# Side-chain choices in a nanobody designed against a CdiI immunity protein

Target, a CdiI immunity protein domain-containing protein: MGFEGAVWRLMRQEELLGEIVIDEADFPWLNGRFVPTPTFSEVKPWFDASLALMEAEEYEQFDHAYERIADTLSLVAPSGPVAEFLLHISDDRAWFRWSDEPFGDG

Starting binder, a 118-residue nanobody (VHH): DVQLVESGGGLVQPGGSLRLSCVASGFTIEYGAMGWVRQAPGKGLEWVSEIFGDRLITYADSVKGRFAISRDNAKNTLYLQMNRLKPEDTAVYYCARGEALTGGIVYAGQGTQVTVSS

Predicted starting complex, target first:
């Protein structure tokens, strides 16, 4: 499946929070323009907090803070929901990596 | 002092298996990005696989289904199980601490040579 031009969706259950229009692929990341719905404002603080922790290299705190995003929201590729994702959103940009397999640490 | 020490490389026939190990010191591998990068002769670095916290594991398409990344947090050790090896997998494999926002490398070890040849 081609990535560029694809539209990925950020969802809370069946509610759309925003769309990501992919414009760059740079393994392991996909990058795109983020187009929020008004409801995104309810979760925006979660993304702001997690990004700030990642920028500060506070990885343990980031992982803890990111649990709310991972447990509450889903990321949906054109082919369907992914199993795991690590997503950052700032201004009108989103960048993320994902897996079709649930996390497993053998 | 940060150190990453790889081991487990060697010469193996196509279709064979190897298990790489990487002992980390100076930081915990439990959080943040850890992974394996490789450099084939005359080529640039290529991320092979990455594990980020208890959150995400990714693989390059060329190794998906054949390689498995894992870790033992108590031993601060990262592993790469490499199965069904191909001549194209020949490279120096580095254990690496990744920059989680950009995918760059913050620390890397000295590398271990993997040679897949008849």
């Amino acid at each position: 499946m081609g990535f560029e031009g694809a539209v990925w969706r950020l969802m809370r259950q069946e509610e759309l929070l925003g769309e990501i229009v992919i414009d760059e692929a740079d393994f392991p990341w996909l990058n795109g323009r983020f187009v929020p719905t008004p409801t995104f404002s309810e979760v925006k603080p979660w993304f702001d907090a997690s990004l700030a922790l990642m920028e500060a290299e506070e990885y343990e705190q980031f992982d803890h803070a990111y649990e709310r995003i991972a447990d509450t929201l889903s990321l949906v590729a054109p082919s369907g929901p992914v199993a795991e994702f690590l997503l950052h959103i700032s201004d009108d940009r989103a960048w993320f990596r994902w897996s079709d397999e649930p996390f497993g640490d053998g | 002092d940060v150190q990453l020490v790889e081991s487990g490389g060697g010469l193996v026939q196509p279709g064979g298996s190897l298990r790489l190990s990487c002992v980390a010191s100076g930081f915990t591998i439990e959080y943040g990005a850890m992974g394996w990068v490789r450099q084939a002769p005359g080529k640039g670095l290529e991320w092979v696989s990455e594990i980020f916290g208890d959150r995400l594991i990714t693989y390059a398409d060329s190794v998906k289904g054949r390689f498995a990344i894992s870790r033992d947090n108590a031993k601060n050790t990262l592993y790469l199980q490499m199965n069904r090896l191909k001549p194209e997998d020949t490279a120096v494999y580095y254990c690496a601490r990744g920059e989680a926002l950009t995918g760059g490398i913050v620390y890397a070890g000295q590398g271990t040579q993997v040679t897949v040849s008849s």

The site combined a helical face of the target, including Met54, Tyr59, Phe62 and Asp63, with strands carrying Trp29, Leu86 and Arg97. Target loops added Phe27, Pro28 and Phe103. The nanobody met this surface mainly through its second and third complementarity-determining regions, CDR2 and CDR3. Numbering is sequential along each chain and follows no antibody scheme.

Every effect described here came from a structure prediction model's rating of the interface, so structures and outcomes alike were computed rather than measured. Each trial made a swap in the best design so far, called the reference.

## CDR2 between the strands and the helical face

Trial 1, L56E, ranked far worse than the starting design. Binder Leu56 had rested against target strand residues Glu84, Arg97, Trp98 and Ser99, whereas the glutamate variant could not be placed with confidence. Partly burying a negative charge beside target Glu84 was a likely cause.

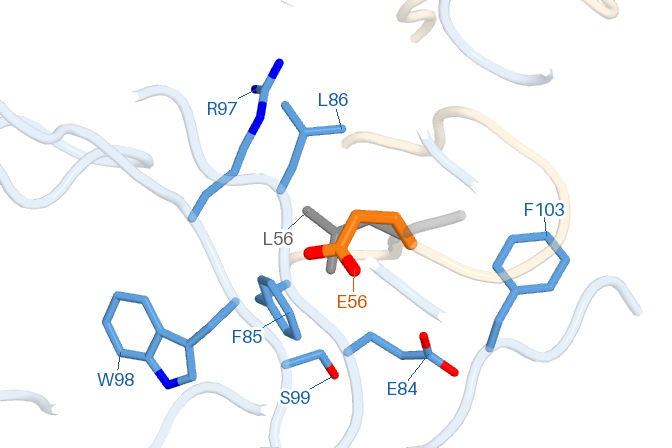
L56E laid onto the earlier design's pose, with the old side chain gray, the new one orange and target residues, including Glu84, Arg97 and Trp98, blue. Here and below, any dashes link polar atoms that lie close in one sampled model; only those that persist from model to model count as bonds in the text.

In trial 2, D54W gave a better predicted binder, which became the reference. Binder Asp54 had only grazed target Asp63 and Phe103. Tryptophan packed against both and made a backbone hydrogen bond with Asp63. The swap probably helped by supplying a broad ring while removing an acid from beside another acid.

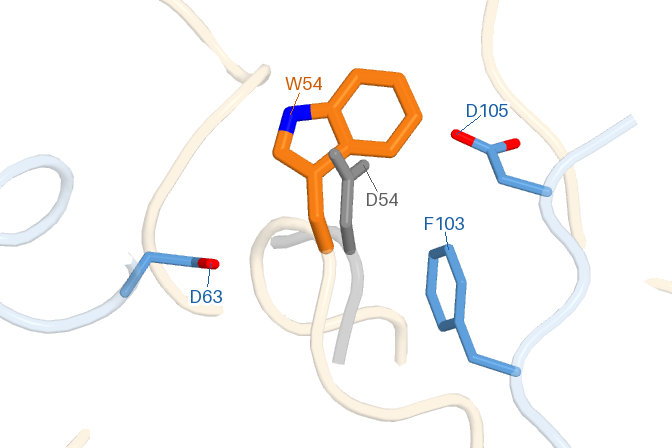
D54W beside target Asp63, Phe103 and Asp105.

## CDR3 at the helical face

Trial 3, L101T, left the ranking about the same and was not kept. Binder Leu101 had touched target Met54, Glu55 and His88. The smaller threonine retained only Met54 of these, but made a backbone hydrogen bond with target Trp95 that may have offset the lost packing.

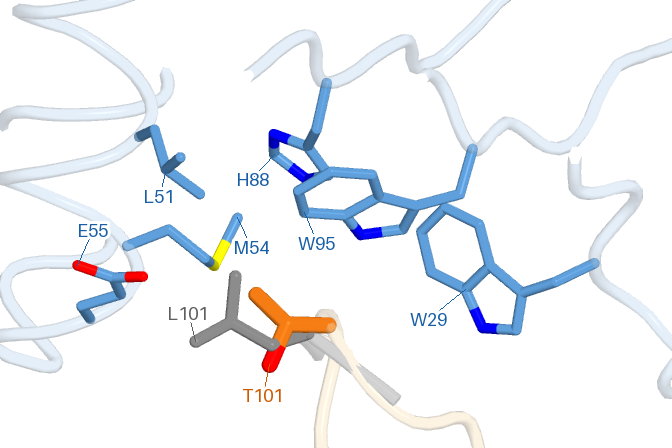
L101T among target Met54, Glu55, His88 and Trp95.

## CDR2 around target Arg97 and Asp63

The calculation strongly disfavored F52G in trial 4. Binder Phe52 had lain on a hydrophobic patch of target Met54, Phe62 and Leu86. Glycine gained a backbone hydrogen bond with target Arg97 but had no side chain to cover the patch, and binder Ile51 and Trp54 both lost target Phe103. The ring thus seemed to position its neighbors as well as itself.

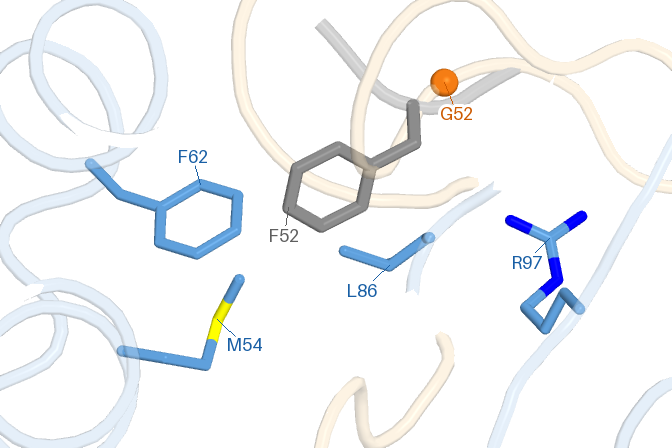
F52G with target Met54, Phe62, Leu86 and Arg97.

Trial 5, E50P, was predicted to bind far worse. Binder Glu50, on the strand leading into CDR2, had formed a salt bridge with target Arg97, and no reliable pose emerged for the variant. Proline removed the charge and, lacking a backbone amide hydrogen, may also have disturbed the strand.

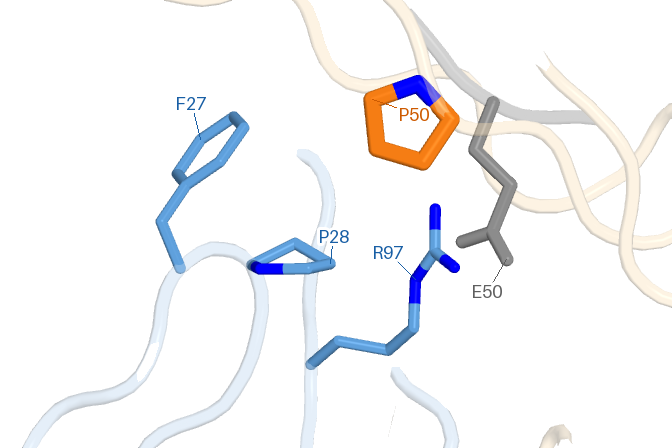
E50P near target Phe27, Pro28 and Arg97.

With E50V, trial 6 ranked worse. Valine made only marginal contact with target Phe27 and Arg97, and new packing elsewhere, including binder Thr58 on target Phe27 and Pro28, did not compensate. Since valine generally suits strands, this result suggested that the salt bridge itself mattered.

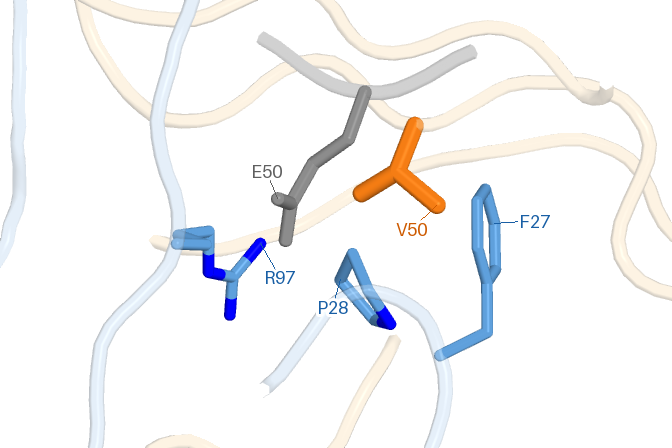
E50V near target Phe27, Pro28 and Arg97.

Trial 7, W54Y, was favored by the calculation and became the reference. Tyrosine preserved the backbone hydrogen bond with target Asp63 and the packing on Phe103, although it no longer packed against Asp63. Binder Arg55 regained a hydrogen bond to the backbone of that aspartate, and binder Ala60 reached target Phe27. The smaller ring may have let the surrounding residues settle more closely.

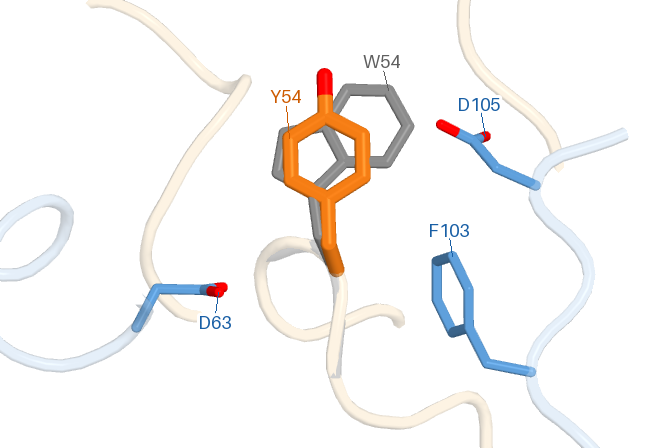
W54Y beside target Asp63, Phe103 and Asp105.

## CDR3 between target Leu51 and His88

L101Y made a poorer predicted binder in trial 8. In the current reference, binder Leu101 touched target Leu51, Met54, Glu55 and His88 and had a backbone hydrogen bond with Trp95. Tyrosine lost Leu51 and His88, while binder Tyr54 lost its hydrogen bond with target Asp63. Threonine had been tolerated with even less packing, so the bulk of the ring was the likelier problem.

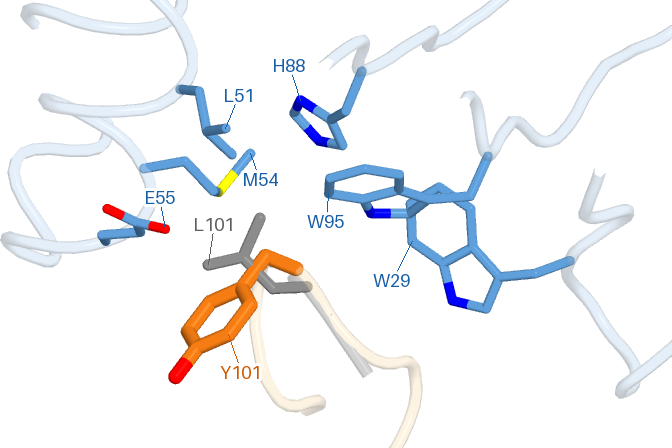
L101Y among target Leu51, Met54, Glu55, His88 and Trp95.

## CDR2 and the target loops

Trial 9, T58L, ranked about level with the reference, so threonine stayed. Binder Thr58, just beyond the CDR2 turn, had skimmed target Phe27, Pro28 and Trp98. Leucine packed against target Pro28, Arg97 and Ser99, and the contacts did not explain why this brought no gain.

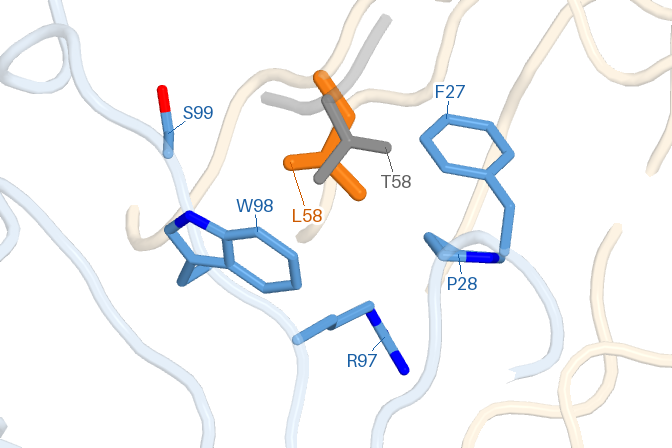
T58L with target Pro28, Arg97, Trp98 and Ser99.

In trial 10, Y54A ranked far worse. Binder Tyr54 had linked target Asp63 and Phe103, but the alanine variant had no dependable placement. A methyl group was presumably too small to take over the ring's packing.

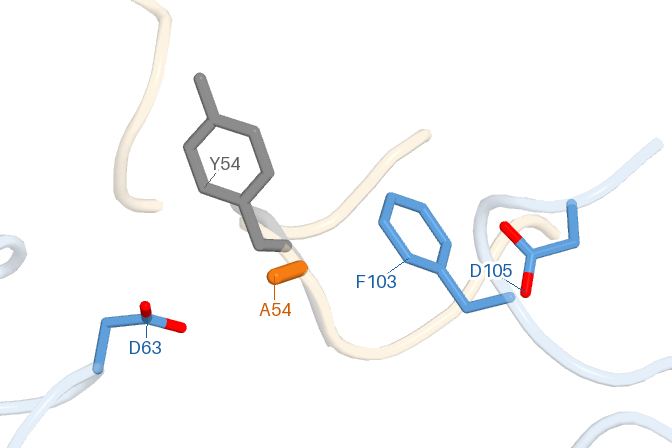
Y54A beside target Asp63, Phe103 and Asp105.

Trial 11, Y54R, produced a far poorer predicted binder. Arginine formed a salt bridge with target Asp63 in place of tyrosine's backbone hydrogen bond and its contact with target Phe103. Binder Ala60 also lost target Phe27, and binder Leu101 lost target His88. Taken together, the variants at this position suggested that aromatic packing counted for more than a complementary charge.

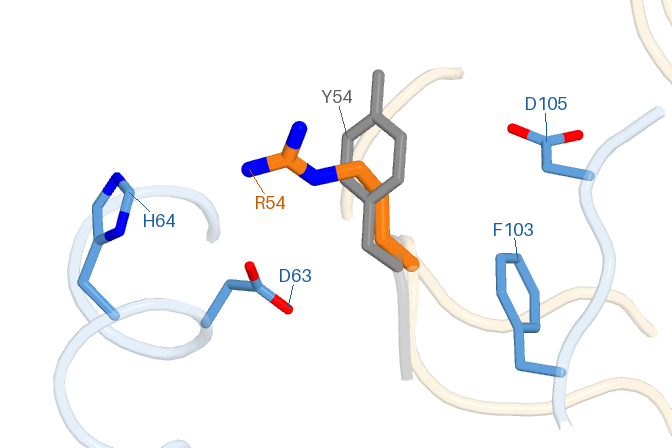
Y54R with target Asp63, His64, Phe103 and Asp105.

## Along the helical face

A100F was predicted to bind worse in trial 12. Binder Ala100, in CDR3, had fitted against target Met54 and Tyr59, whereas phenylalanine touched only Met54. The space apparently suited a methyl group better than a ring.

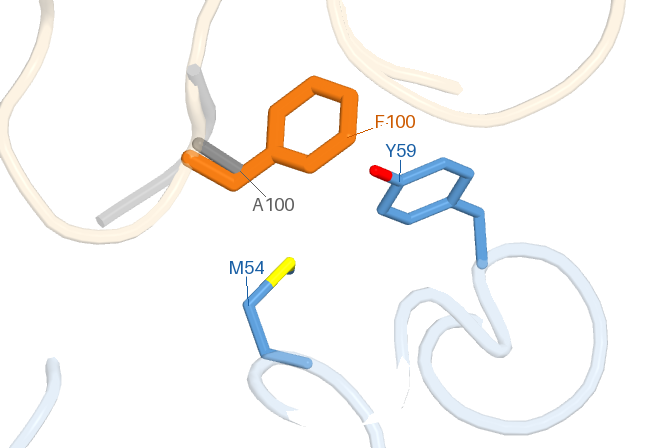
A100F next to target Met54 and Tyr59.

Trial 13, R55Y, was heavily disfavored by the calculation. Binder Arg55, in CDR2, had held target Asp63 through a salt bridge and a hydrogen bond to its backbone, while lying along target Tyr66 and Glu67. The variant's pose was uncertain, leaving either lost polar contacts or the poor fit of a rigid ring as possible causes.

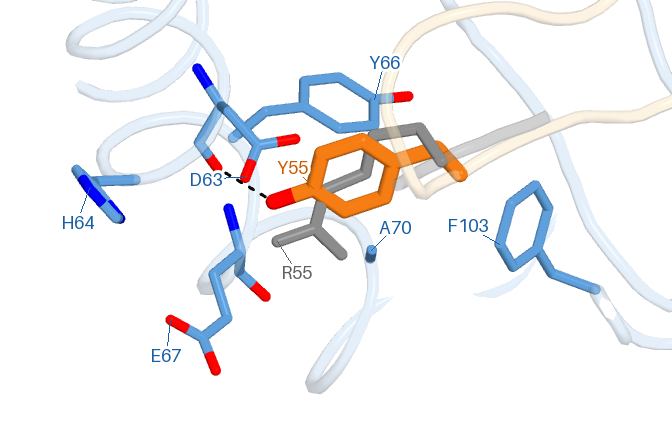
R55Y among target Asp63, Tyr66, Glu67 and Ala70.

## CDR3 beside target Trp29

The ranking was essentially unchanged by T102M in trial 14, and the swap was dropped. Binder Thr102 had scarcely reached target Trp29, and the longer methionine did no more. This side chain probably pointed away from the interface.

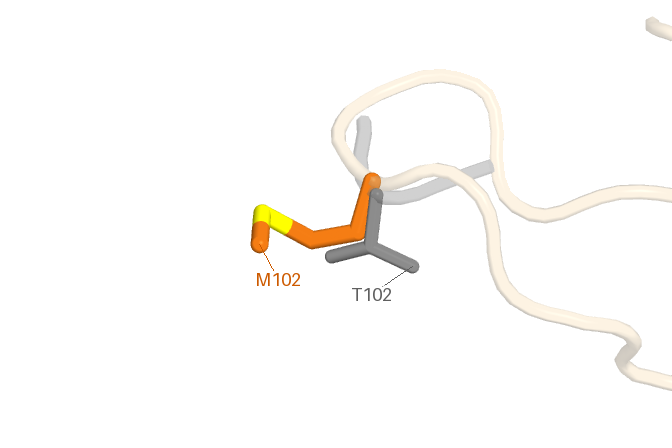
T102M, with no target residue close enough to be drawn.

Trial 15, G103P, ranked far better and became the reference. Binder Gly103 had only brushed target Trp29, but proline packed against both Trp29 and Asp26. Binder Thr102 gained a backbone hydrogen bond with target Trp29, and binder Thr58 met target Pro28. Proline rings pack well on aromatic side chains, and the stiffer backbone may also have held CDR3 in a suitable shape.

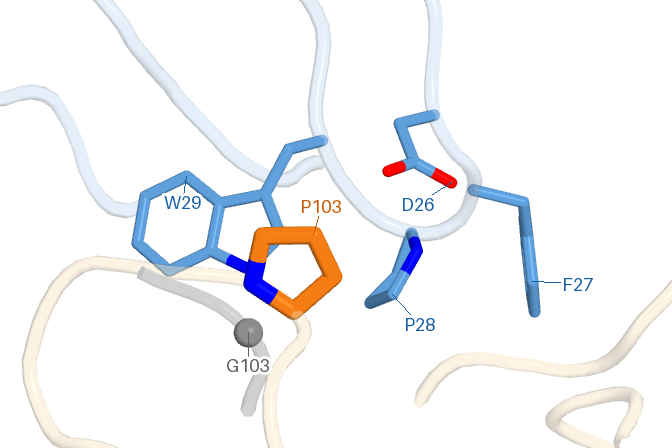
G103P with target Asp26, Phe27, Pro28 and Trp29.

## CDR2 beside target Tyr66

In trial 16, R55I ranked about the same as the reference and was not adopted. Isoleucine gave up arginine's polar bonds to target Asp63 and packed against target Phe62, Asp63, Tyr66 and Leu86. Some contacts elsewhere lapsed, including the hydrogen bond from binder Thr102 to target Trp29. Nonpolar packing apparently could replace the salt bridge, which made shape the more plausible explanation for the earlier tyrosine result.

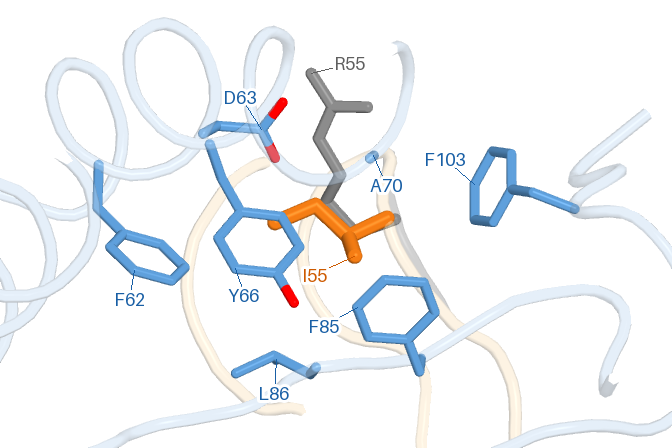
R55I among target Phe62, Asp63, Tyr66 and Leu86.

## The interface as a whole

The best design came from trial 15 and ranked far better than the start. It carried D54Y+G103P, the tyrosine having arrived by way of tryptophan, and its interface was predicted with confidence.

Final sequence: DVQLVESGGGLVQPGGSLRLSCVASGFTIEYGAMGWVRQAPGKGLEWVSEIFGYRLITYADSVKGRFAISRDNAKNTLYLQMNRLKPEDTAVYYCARGEALTPGIVYAGQGTQVTVSS

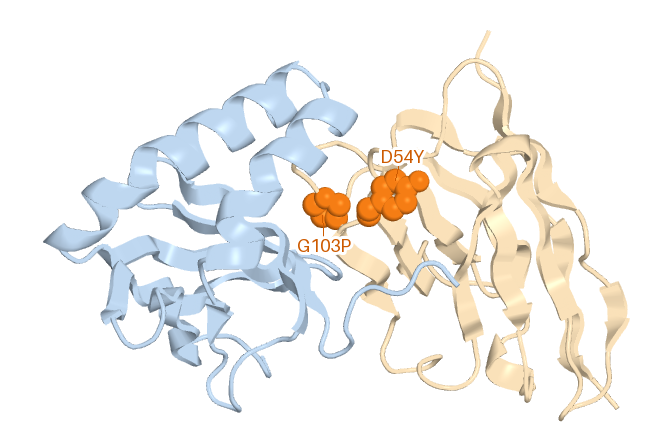
The whole final complex, with the target pale blue, the binder pale orange and the side chains changed by D54Y+G103P as orange spheres.

Against this target, the predictions favored an aromatic ring at binder position 54, preferably tyrosine, to meet target Phe103, and proline at binder position 103 to meet target Trp29. They also favored keeping binder Glu50 paired with target Arg97, binder Phe52 on the hydrophobic patch and binder Leu56 against the strands. Binder position 55 accepted arginine or isoleucine, position 101 accepted leucine or threonine, and position 100 did better with alanine than with phenylalanine. The larger side chains tried at binder positions 58 and 102 made little difference.

The predictions disfavored aromatic rings at binder positions 55, 100 and 101, an acid at 56, loss of the acid at 50, and removal of the rings at 52 and 54.